# Reshaping a nanobody against an ABM domain-containing protein

A lysine in a loop marked the binding site on the target, an ABM domain-containing protein. It lay far along the chain from the helix and strand that supplied most of the site.

Target sequence: MTIAGVSPGSGSQARSEQSNGGLPMKHYAMSTRTISDAINTSGLLVVAQWEAKEGEADKVAAILDSFLPEAQKDPGTKLFLIGRGKDNPAQFLFYELFQDEAAFKAHAESAYFKTYIAEQALPLLAKRERTQYTLL

Starting nanobody: QVQLQESGGGLVQAGGSLRLSCAASGITLIGSVLAWYRQTPGKQRERIAIIYLSGRIEYVDSVKGRFTISRDDAKNTMYLQMNSLIPEDTAVYYCNLTYDTGDTLKDFWGRGTQVTVSS

Here is the predicted structure of the unmutated complex.
Amino acid sequence: MTIAGVSPGSGSQARSEQSNGGLPMKHYAMSTRTISDAINTSGLLVVAQWEAKEGEADKVAAILDSFLPEAQKDPGTKLFLIGRGKDNPAQFLFYELFQDEAAFKAHAESAYFKTYIAEQALPLLAKRERTQYTLL
Amino acid sequence: QVQLQESGGGLVQAGGSLRLSCAASGITLIGSVLAWYRQTPGKQRERIAIIYLSGRIEYVDSVKGRFTISRDDAKNTMYLQMNSLIPEDTAVYYCNLTYDTGDTLKDFWGRGTQVTVSS
Repeated sequence: MTIAGVSPGSGSQARSEQSNGGLPMKHYAMSTRTISDAINTSGLLVVAQWEAKEGEADKVAAILDSFLPEAQKDPGTKLFLIGRGKDNPAQFLFYELFQDEAAFKAHAESAYFKTYIAEQALPLLAKRERTQYTLL
Repeated sequence: QVQLQESGGGLVQAGGSLRLSCAASGITLIGSVLAWYRQTPGKQRERIAIIYLSGRIEYVDSVKGRFTISRDDAKNTMYLQMNSLIPEDTAVYYCNLTYDTGDTLKDFWGRGTQVTVSS
């Protein structure tokens, strides 16, 4: 969980993950903290858009299933979401909020990033764009 | 302006050998992921050999021990040495170069070269 702080009004919050029927429960980057806490602090927003090579989209999704928990538990990550294109399942969107630029650098240089992203996923991609934004 | 040109395909008897070449222009092999794919009619392309950015090499099980991927950076050319060929190796072979700047990734393909292995 990348978000520092606790739910408004208490130091404890609903810590159980909420499952949508029929889907495996995924741990969101906010299991111990609220979106409010993430937004109210400065940070670096990183948005990436991927497109998998023809026939590789399910492999990319499987790699990202392994990658996501590692990124979410990184202490410098405030929020880490990955979406798969609803109309084009070869497309993936990353919406990543880091504490600061140093936290993003630590994430990008991590063992889990090298293993899952640099080595396994990137060779399966036809396209990737990654852009950084200062959080307002 | 980026071009990848395969050569070295053709007809070969089972048990024989071929060496495929892929010459790159407009882009350097240095800093790229290099791979060979193959495709039989009606099937998706299959990656059969890869050189990762780290230099680590990986093959699919069906070609391990028979095929060798390599590169010559001075000639800006990658290769696939194919030994002990069997009829099941008959396919169009494509070279692939994936270039990544850290923020932008681009993917380049050759036009393909036919390899036909006869019994």

At the start, the nanobody met target Lys53 through its framework and third binding loop, CDR3. That loop also followed the target strand from Ala126 to Arg130, while CDR1 and CDR2 rested on the target helix around Pro123.

All structures and binding effects were computed rather than measured. Each mutant was compared with the template, the best design up to that point. Numbering is sequential along each chain, not an antibody scheme, and residues belong to the nanobody unless marked as the target's.

## p.Asp103Asn

Given p.Asp103Asn, the model expected diminished binding. In CDR3, Asp103 had held target Arg130 by a salt bridge and a backbone hydrogen bond. Removing the charge may have mattered, but the mutant could not be placed reliably.

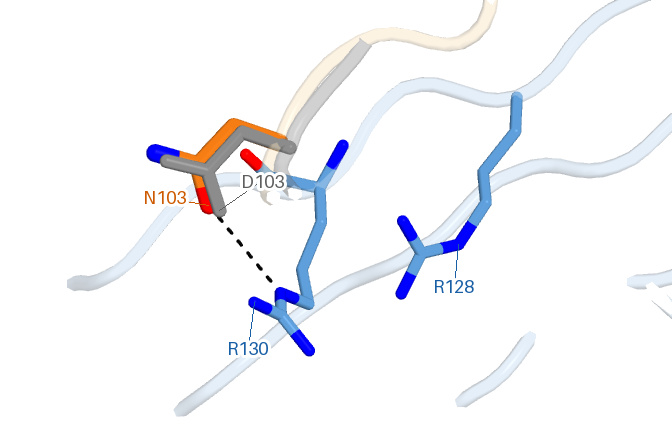
The p.Asp103Asn replacement, with the old side chain gray, the new one orange, and target Arg128 and Arg130 blue. Here and below, any dashes link polar atoms that lie close in one sampled model; the text counts only contacts that most of the models share.

## p.Tyr52Trp/p.Asn96Ser

For p.Tyr52Trp/p.Asn96Ser, predicted affinity fell. Tyr52 in CDR2 had lain against target Glu119 and Pro123, and Asn96 in CDR3 had hydrogen-bonded to target Lys53. With the new pose uncertain, either the larger ring or the shorter serine could have been responsible.

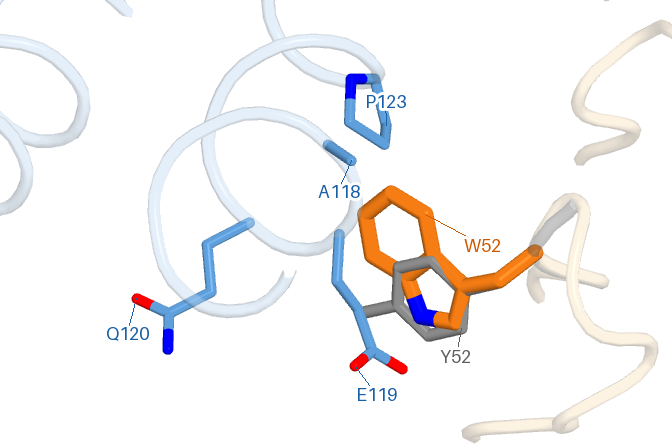
p.Tyr52Trp, overlaid on the earlier pose, near target Glu119 and Pro123.

## p.Asp107Glu

When introduced into CDR3, p.Asp107Glu impaired predicted binding. Asp107 had formed a salt bridge with target Lys53 and touched target Ala126. Glutamate kept the charge, suggesting that its extra length fitted poorly, although no dependable structure showed this.

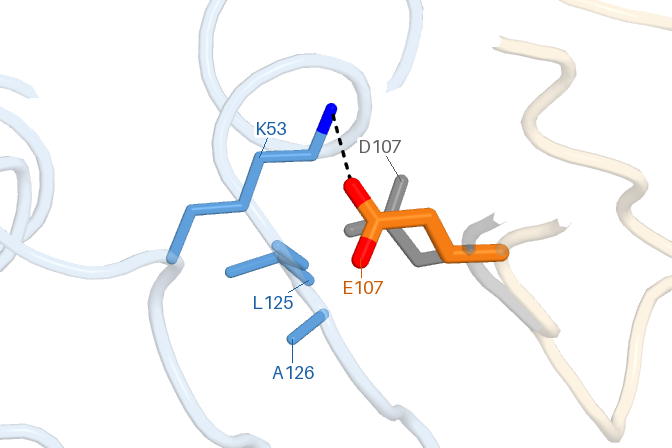
p.Asp107Glu beside target Lys53 and Ala126.

## p.Tyr52Lys/p.Leu105Tyr

With p.Tyr52Lys/p.Leu105Tyr, weaker binding was expected. Leu105 in CDR3 had nestled among target Leu122 and Leu125 through Arg128. Tyrosine may have crowded that space, while lysine removed the ring lying on target Pro123. The new contacts remained unresolved.

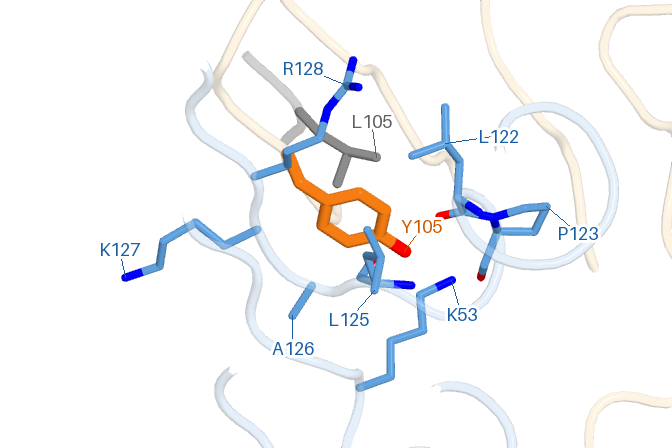
p.Leu105Tyr, overlaid on the earlier pose, near target Leu122 and Leu125.

## p.Asp103Asn/p.Asp107Ser

For p.Asp103Asn/p.Asp107Ser, predicted affinity rose, and this mutant became the template. Asn103 exchanged the salt bridge to target Arg130 for a hydrogen bond. Ser107 gave up the bridge to target Lys53 but gained a backbone hydrogen bond with target Ala126, against which Leu105 no longer packed. Since p.Asp103Asn alone had been unfavorable, the gain pointed to serine, which perhaps let CDR3 pair more fully with the target strand.

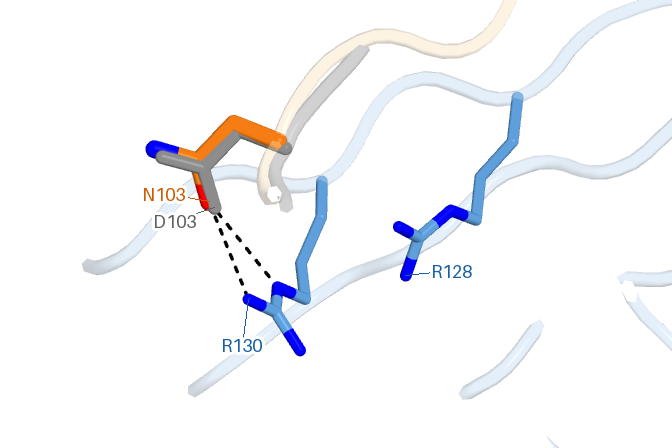
p.Asp103Asn beside target Arg128 and Arg130.

## p.Tyr52Phe/p.Thr104Phe

Introducing p.Tyr52Phe/p.Thr104Phe impaired modelled binding. Phe52 preserved the packing on the target helix. Phe104 in CDR3 still touched target Glu129 but lacked threonine's hydrogen bond to it, a plausible cost that was not tested alone.

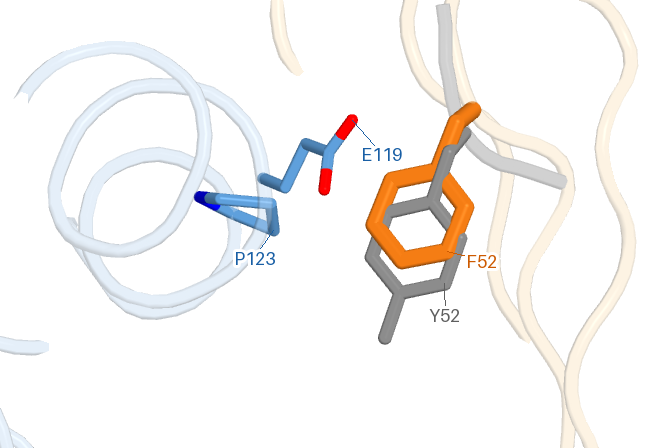
p.Tyr52Phe beside target Glu119 and Pro123.

## p.Asp100Tyr/p.Gly102Asp

Given p.Asp100Tyr/p.Gly102Asp, the model expected greatly diminished binding. In CDR3, Asp100 had paired with the charge of target Arg128, and the Gly102 backbone had hydrogen-bonded to target Arg128 and Arg130. No reliable pose emerged, but losing either the salt bridge or glycine's flexibility could have unsettled the loop.

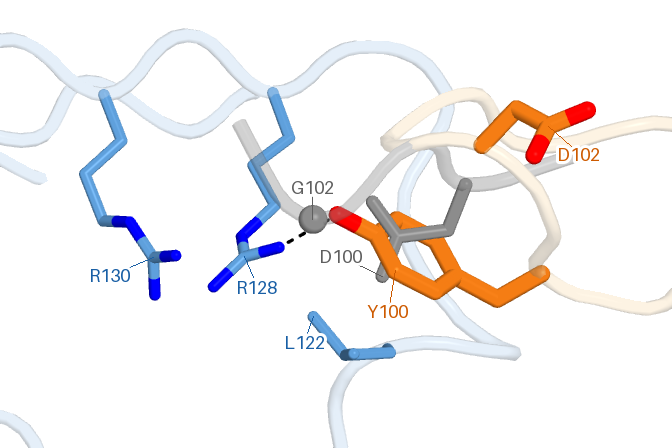
p.Asp100Tyr/p.Gly102Asp near target Leu122, Arg128 and Arg130.

## p.Lys106Arg

For p.Lys106Arg, computed affinity rose, and the replacement joined the template. Lys106 in CDR3 had only grazed target Ala126, whereas arginine formed a salt bridge with target Glu129. Its longer reach and broad charged group probably made that pairing possible.

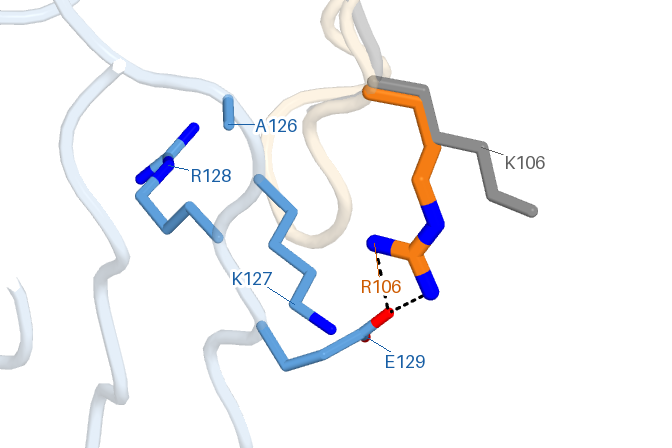
p.Lys106Arg beside target Ala126 through Glu129.

## p.Tyr52Trp/p.Gly102His

In this template, p.Tyr52Trp/p.Gly102His severely impaired predicted binding. Both replacements added bulk, one at the target helix and one where glycine had bonded to target Arg128 and Arg130. The pose was uncertain, but another large loss involving Gly102 suggested a need for glycine.

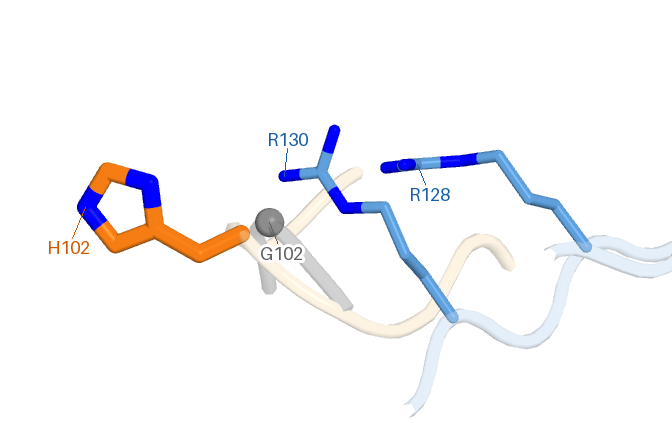
p.Gly102His beside target Arg128 and Arg130.

## p.Val33Ile/p.Thr101Asn

Given p.Val33Ile/p.Thr101Asn, the model expected improved binding, and both replacements were carried forward. In CDR1, Ile33 kept valine's contact with target Pro123 and also reached target Leu122. Position 101 in CDR3 made no lasting contact before or after, and Thr98 lost its hydrogen bond to target Lys53. Added hydrophobic packing was a likely explanation, although neither replacement was isolated.

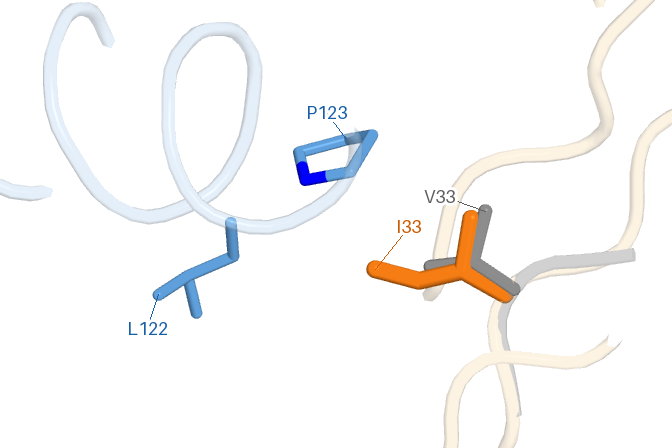
p.Val33Ile beside target Leu122 and Pro123.

## p.Arg56Lys/p.Leu105Met

For p.Arg56Lys/p.Leu105Met, predicted affinity fell sharply. Lys56 in CDR2 retained the salt bridge to target Glu119. Met105 kept the backbone bond to target Arg128 but traded contact with target Leu122 for target Ala126, hinting that branched leucine fitted better.

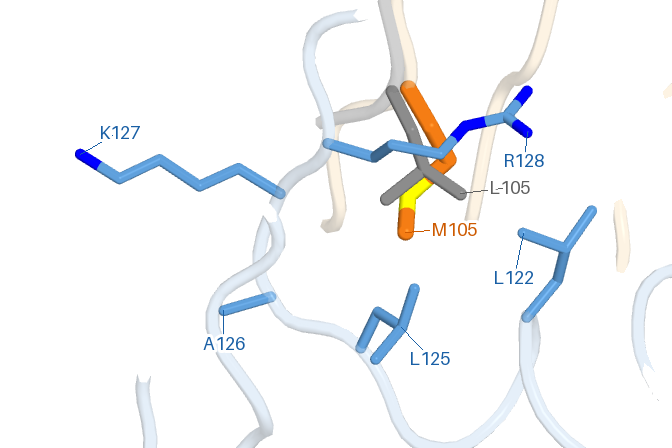
p.Leu105Met near target Leu122, Leu125 and Ala126.

## p.Tyr52Lys/p.Ser54Ala

When introduced into CDR2, p.Tyr52Lys/p.Ser54Ala impaired modelled binding. Lys52 hydrogen-bonded to the backbone of target Glu119, apparently a poor exchange for tyrosine's packing there and on target Pro123. Position 54 merely brushed target Glu119 in either form.

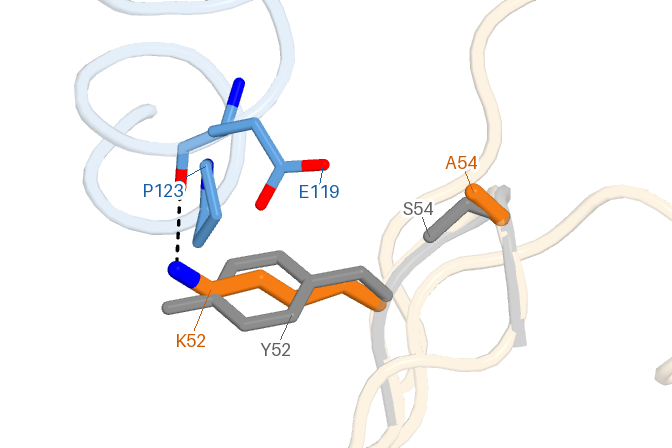
p.Tyr52Lys/p.Ser54Ala beside target Glu119 and Pro123.

## p.Leu105Asp

With p.Leu105Asp, far weaker binding was expected. This single replacement isolated the importance of Leu105. Although the mutant had no trustworthy pose, a short, charged side chain would presumably suit target Leu122 and Leu125 poorly, since burying a charge strips it of water.

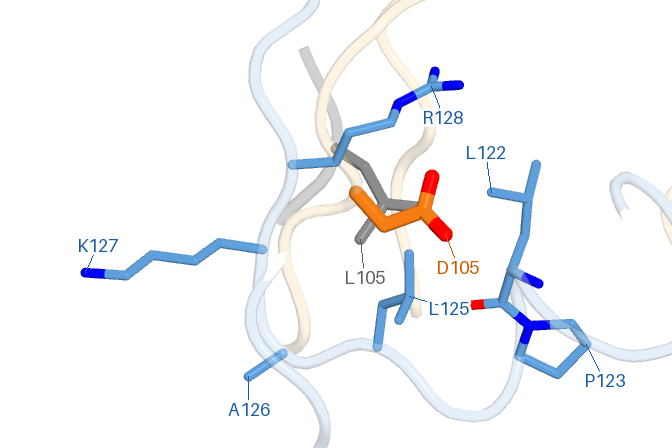
p.Leu105Asp, overlaid on the earlier pose, near target Leu122 and Leu125.

## p.Thr98Asp/p.Leu105Gln

For p.Thr98Asp/p.Leu105Gln, computed affinity dropped steeply. Thr98 in CDR3 had only skimmed target Lys53, Leu122 and Leu125. The new arrangement was unclear, but both replacements raised polarity near those target leucines, which may have disrupted packing.

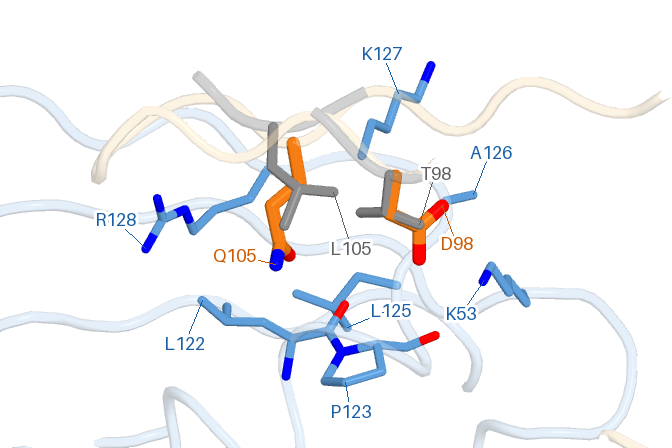
p.Thr98Asp/p.Leu105Gln, overlaid on the earlier pose, near target Lys53, Leu122 and Leu125.

## p.Asn96Arg/p.Ser107Tyr

Introducing p.Asn96Arg/p.Ser107Tyr greatly impaired predicted binding. Arginine put a positive charge where asparagine had bonded to target Lys53, and tyrosine added bulk where serine had paired with target Ala126. Repulsion and crowding were both plausible, though the pose was unresolved.

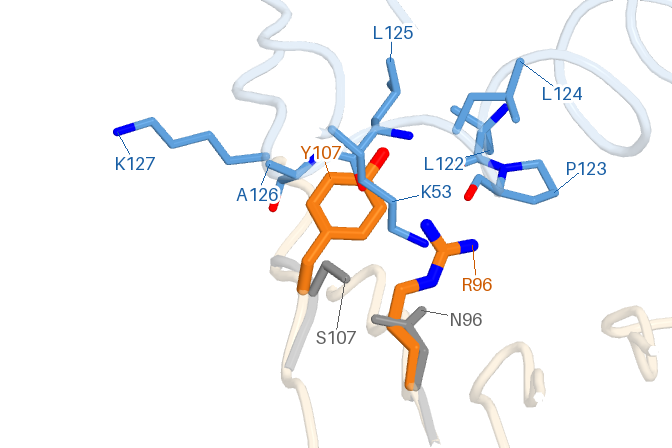
p.Asn96Arg/p.Ser107Tyr, overlaid on the earlier pose, near target Lys53 and Ala126.

## p.Tyr52His/p.Ser107Phe

Given p.Tyr52His/p.Ser107Phe, the model expected much weaker binding. Histidine offered target Pro123 a smaller, more polar ring, and phenylalanine may have obstructed backbone pairing with target Ala126. No reliable structure distinguished these possibilities.

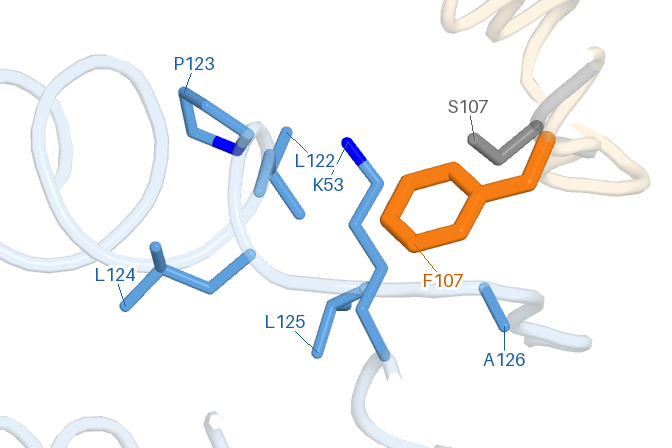
p.Ser107Phe, overlaid on the earlier pose, near target Lys53 and Ala126.

## p.Arg56Lys/p.Asn96Asp

For p.Arg56Lys/p.Asn96Asp, predicted affinity stayed about level, and the template was retained. Lys56 kept the bridge to target Glu119, while Asp96 turned a hydrogen bond with target Lys53 into a salt bridge without net benefit. Unless the effects cancelled, this implicated methionine in the earlier p.Arg56Lys/p.Leu105Met loss.

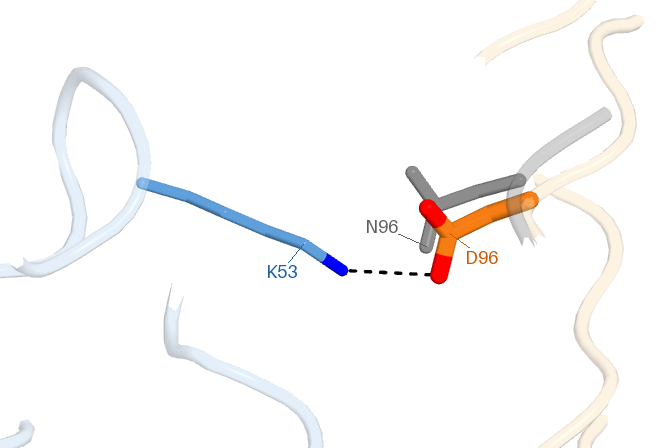
p.Asn96Asp beside target Lys53.

## p.Asn103Asp/p.Ser107Asn

When introduced together, p.Asn103Asp/p.Ser107Asn severely impaired modelled binding. Asp103 regained its salt bridge with target Arg130, but Asn107 lost the backbone bond to target Ala126, and Arg106 no longer lay against target Lys127. Close strand pairing seemed to outweigh the restored charge pair.

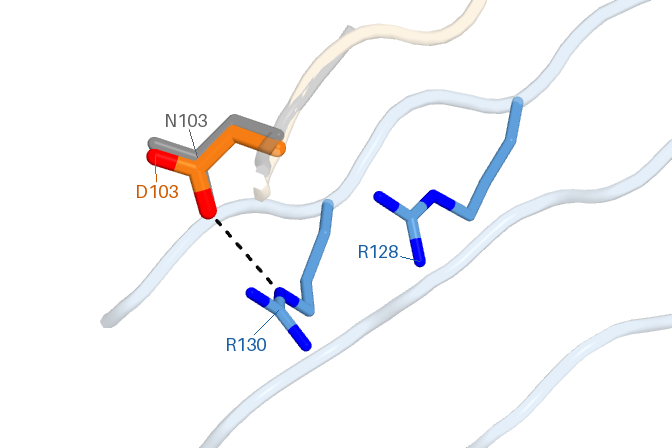
p.Asn103Asp beside target Arg128 and Arg130.

## p.Val33Ile/p.Thr101Asn/p.Asp103Asn/p.Lys106Arg/p.Asp107Ser

The best design combined these replacements. It had a confidently modelled interface and was predicted to bind far better than the starting nanobody.

Final sequence: QVQLQESGGGLVQAGGSLRLSCAASGITLIGSILAWYRQTPGKQRERIAIIYLSGRIEYVDSVKGRFTISRDDAKNTMYLQMNSLIPEDTAVYYCNLTYDNGNTLRSFWGRGTQVTVSS

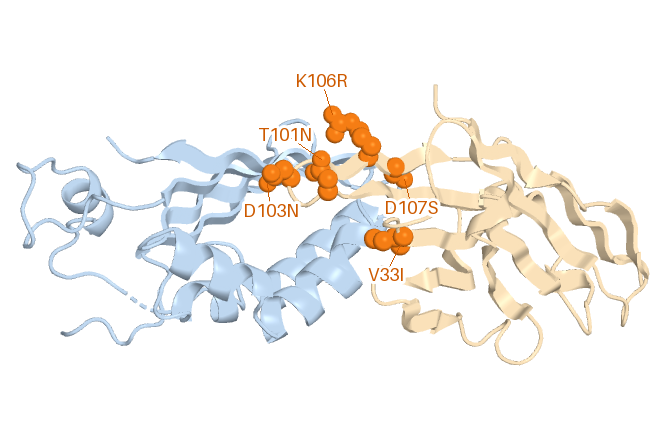
The final complex, with the target pale blue, the nanobody pale orange, and side chains differing from the start as orange spheres.

The predictions favored a CDR3 whose backbone paired with the target strand through positions 103, 105 and 107. Leucine suited the hydrophobic patch at 105, small serine suited 107, and arginine at 106 reached target Glu129. Asp100, Gly102 and Thr104 added polar contacts, though their value was inferred only from double mutants.

On the target helix, the favored design packed Ile33, Ile50 and aromatic Tyr52 around target Pro123, with a positive residue at 56 facing target Glu119. Tyr37, Asn96 and Trp109 held target Lys53, and aspartate appeared tolerable at 96.

The predictions argued against replacing Leu105, especially with a charged residue, against larger side chains at 107 and, less directly, against changing Gly102 or Tyr52. They did not consistently reward extra salt bridges, and appeared to value backbone pairing and close hydrophobic fit more.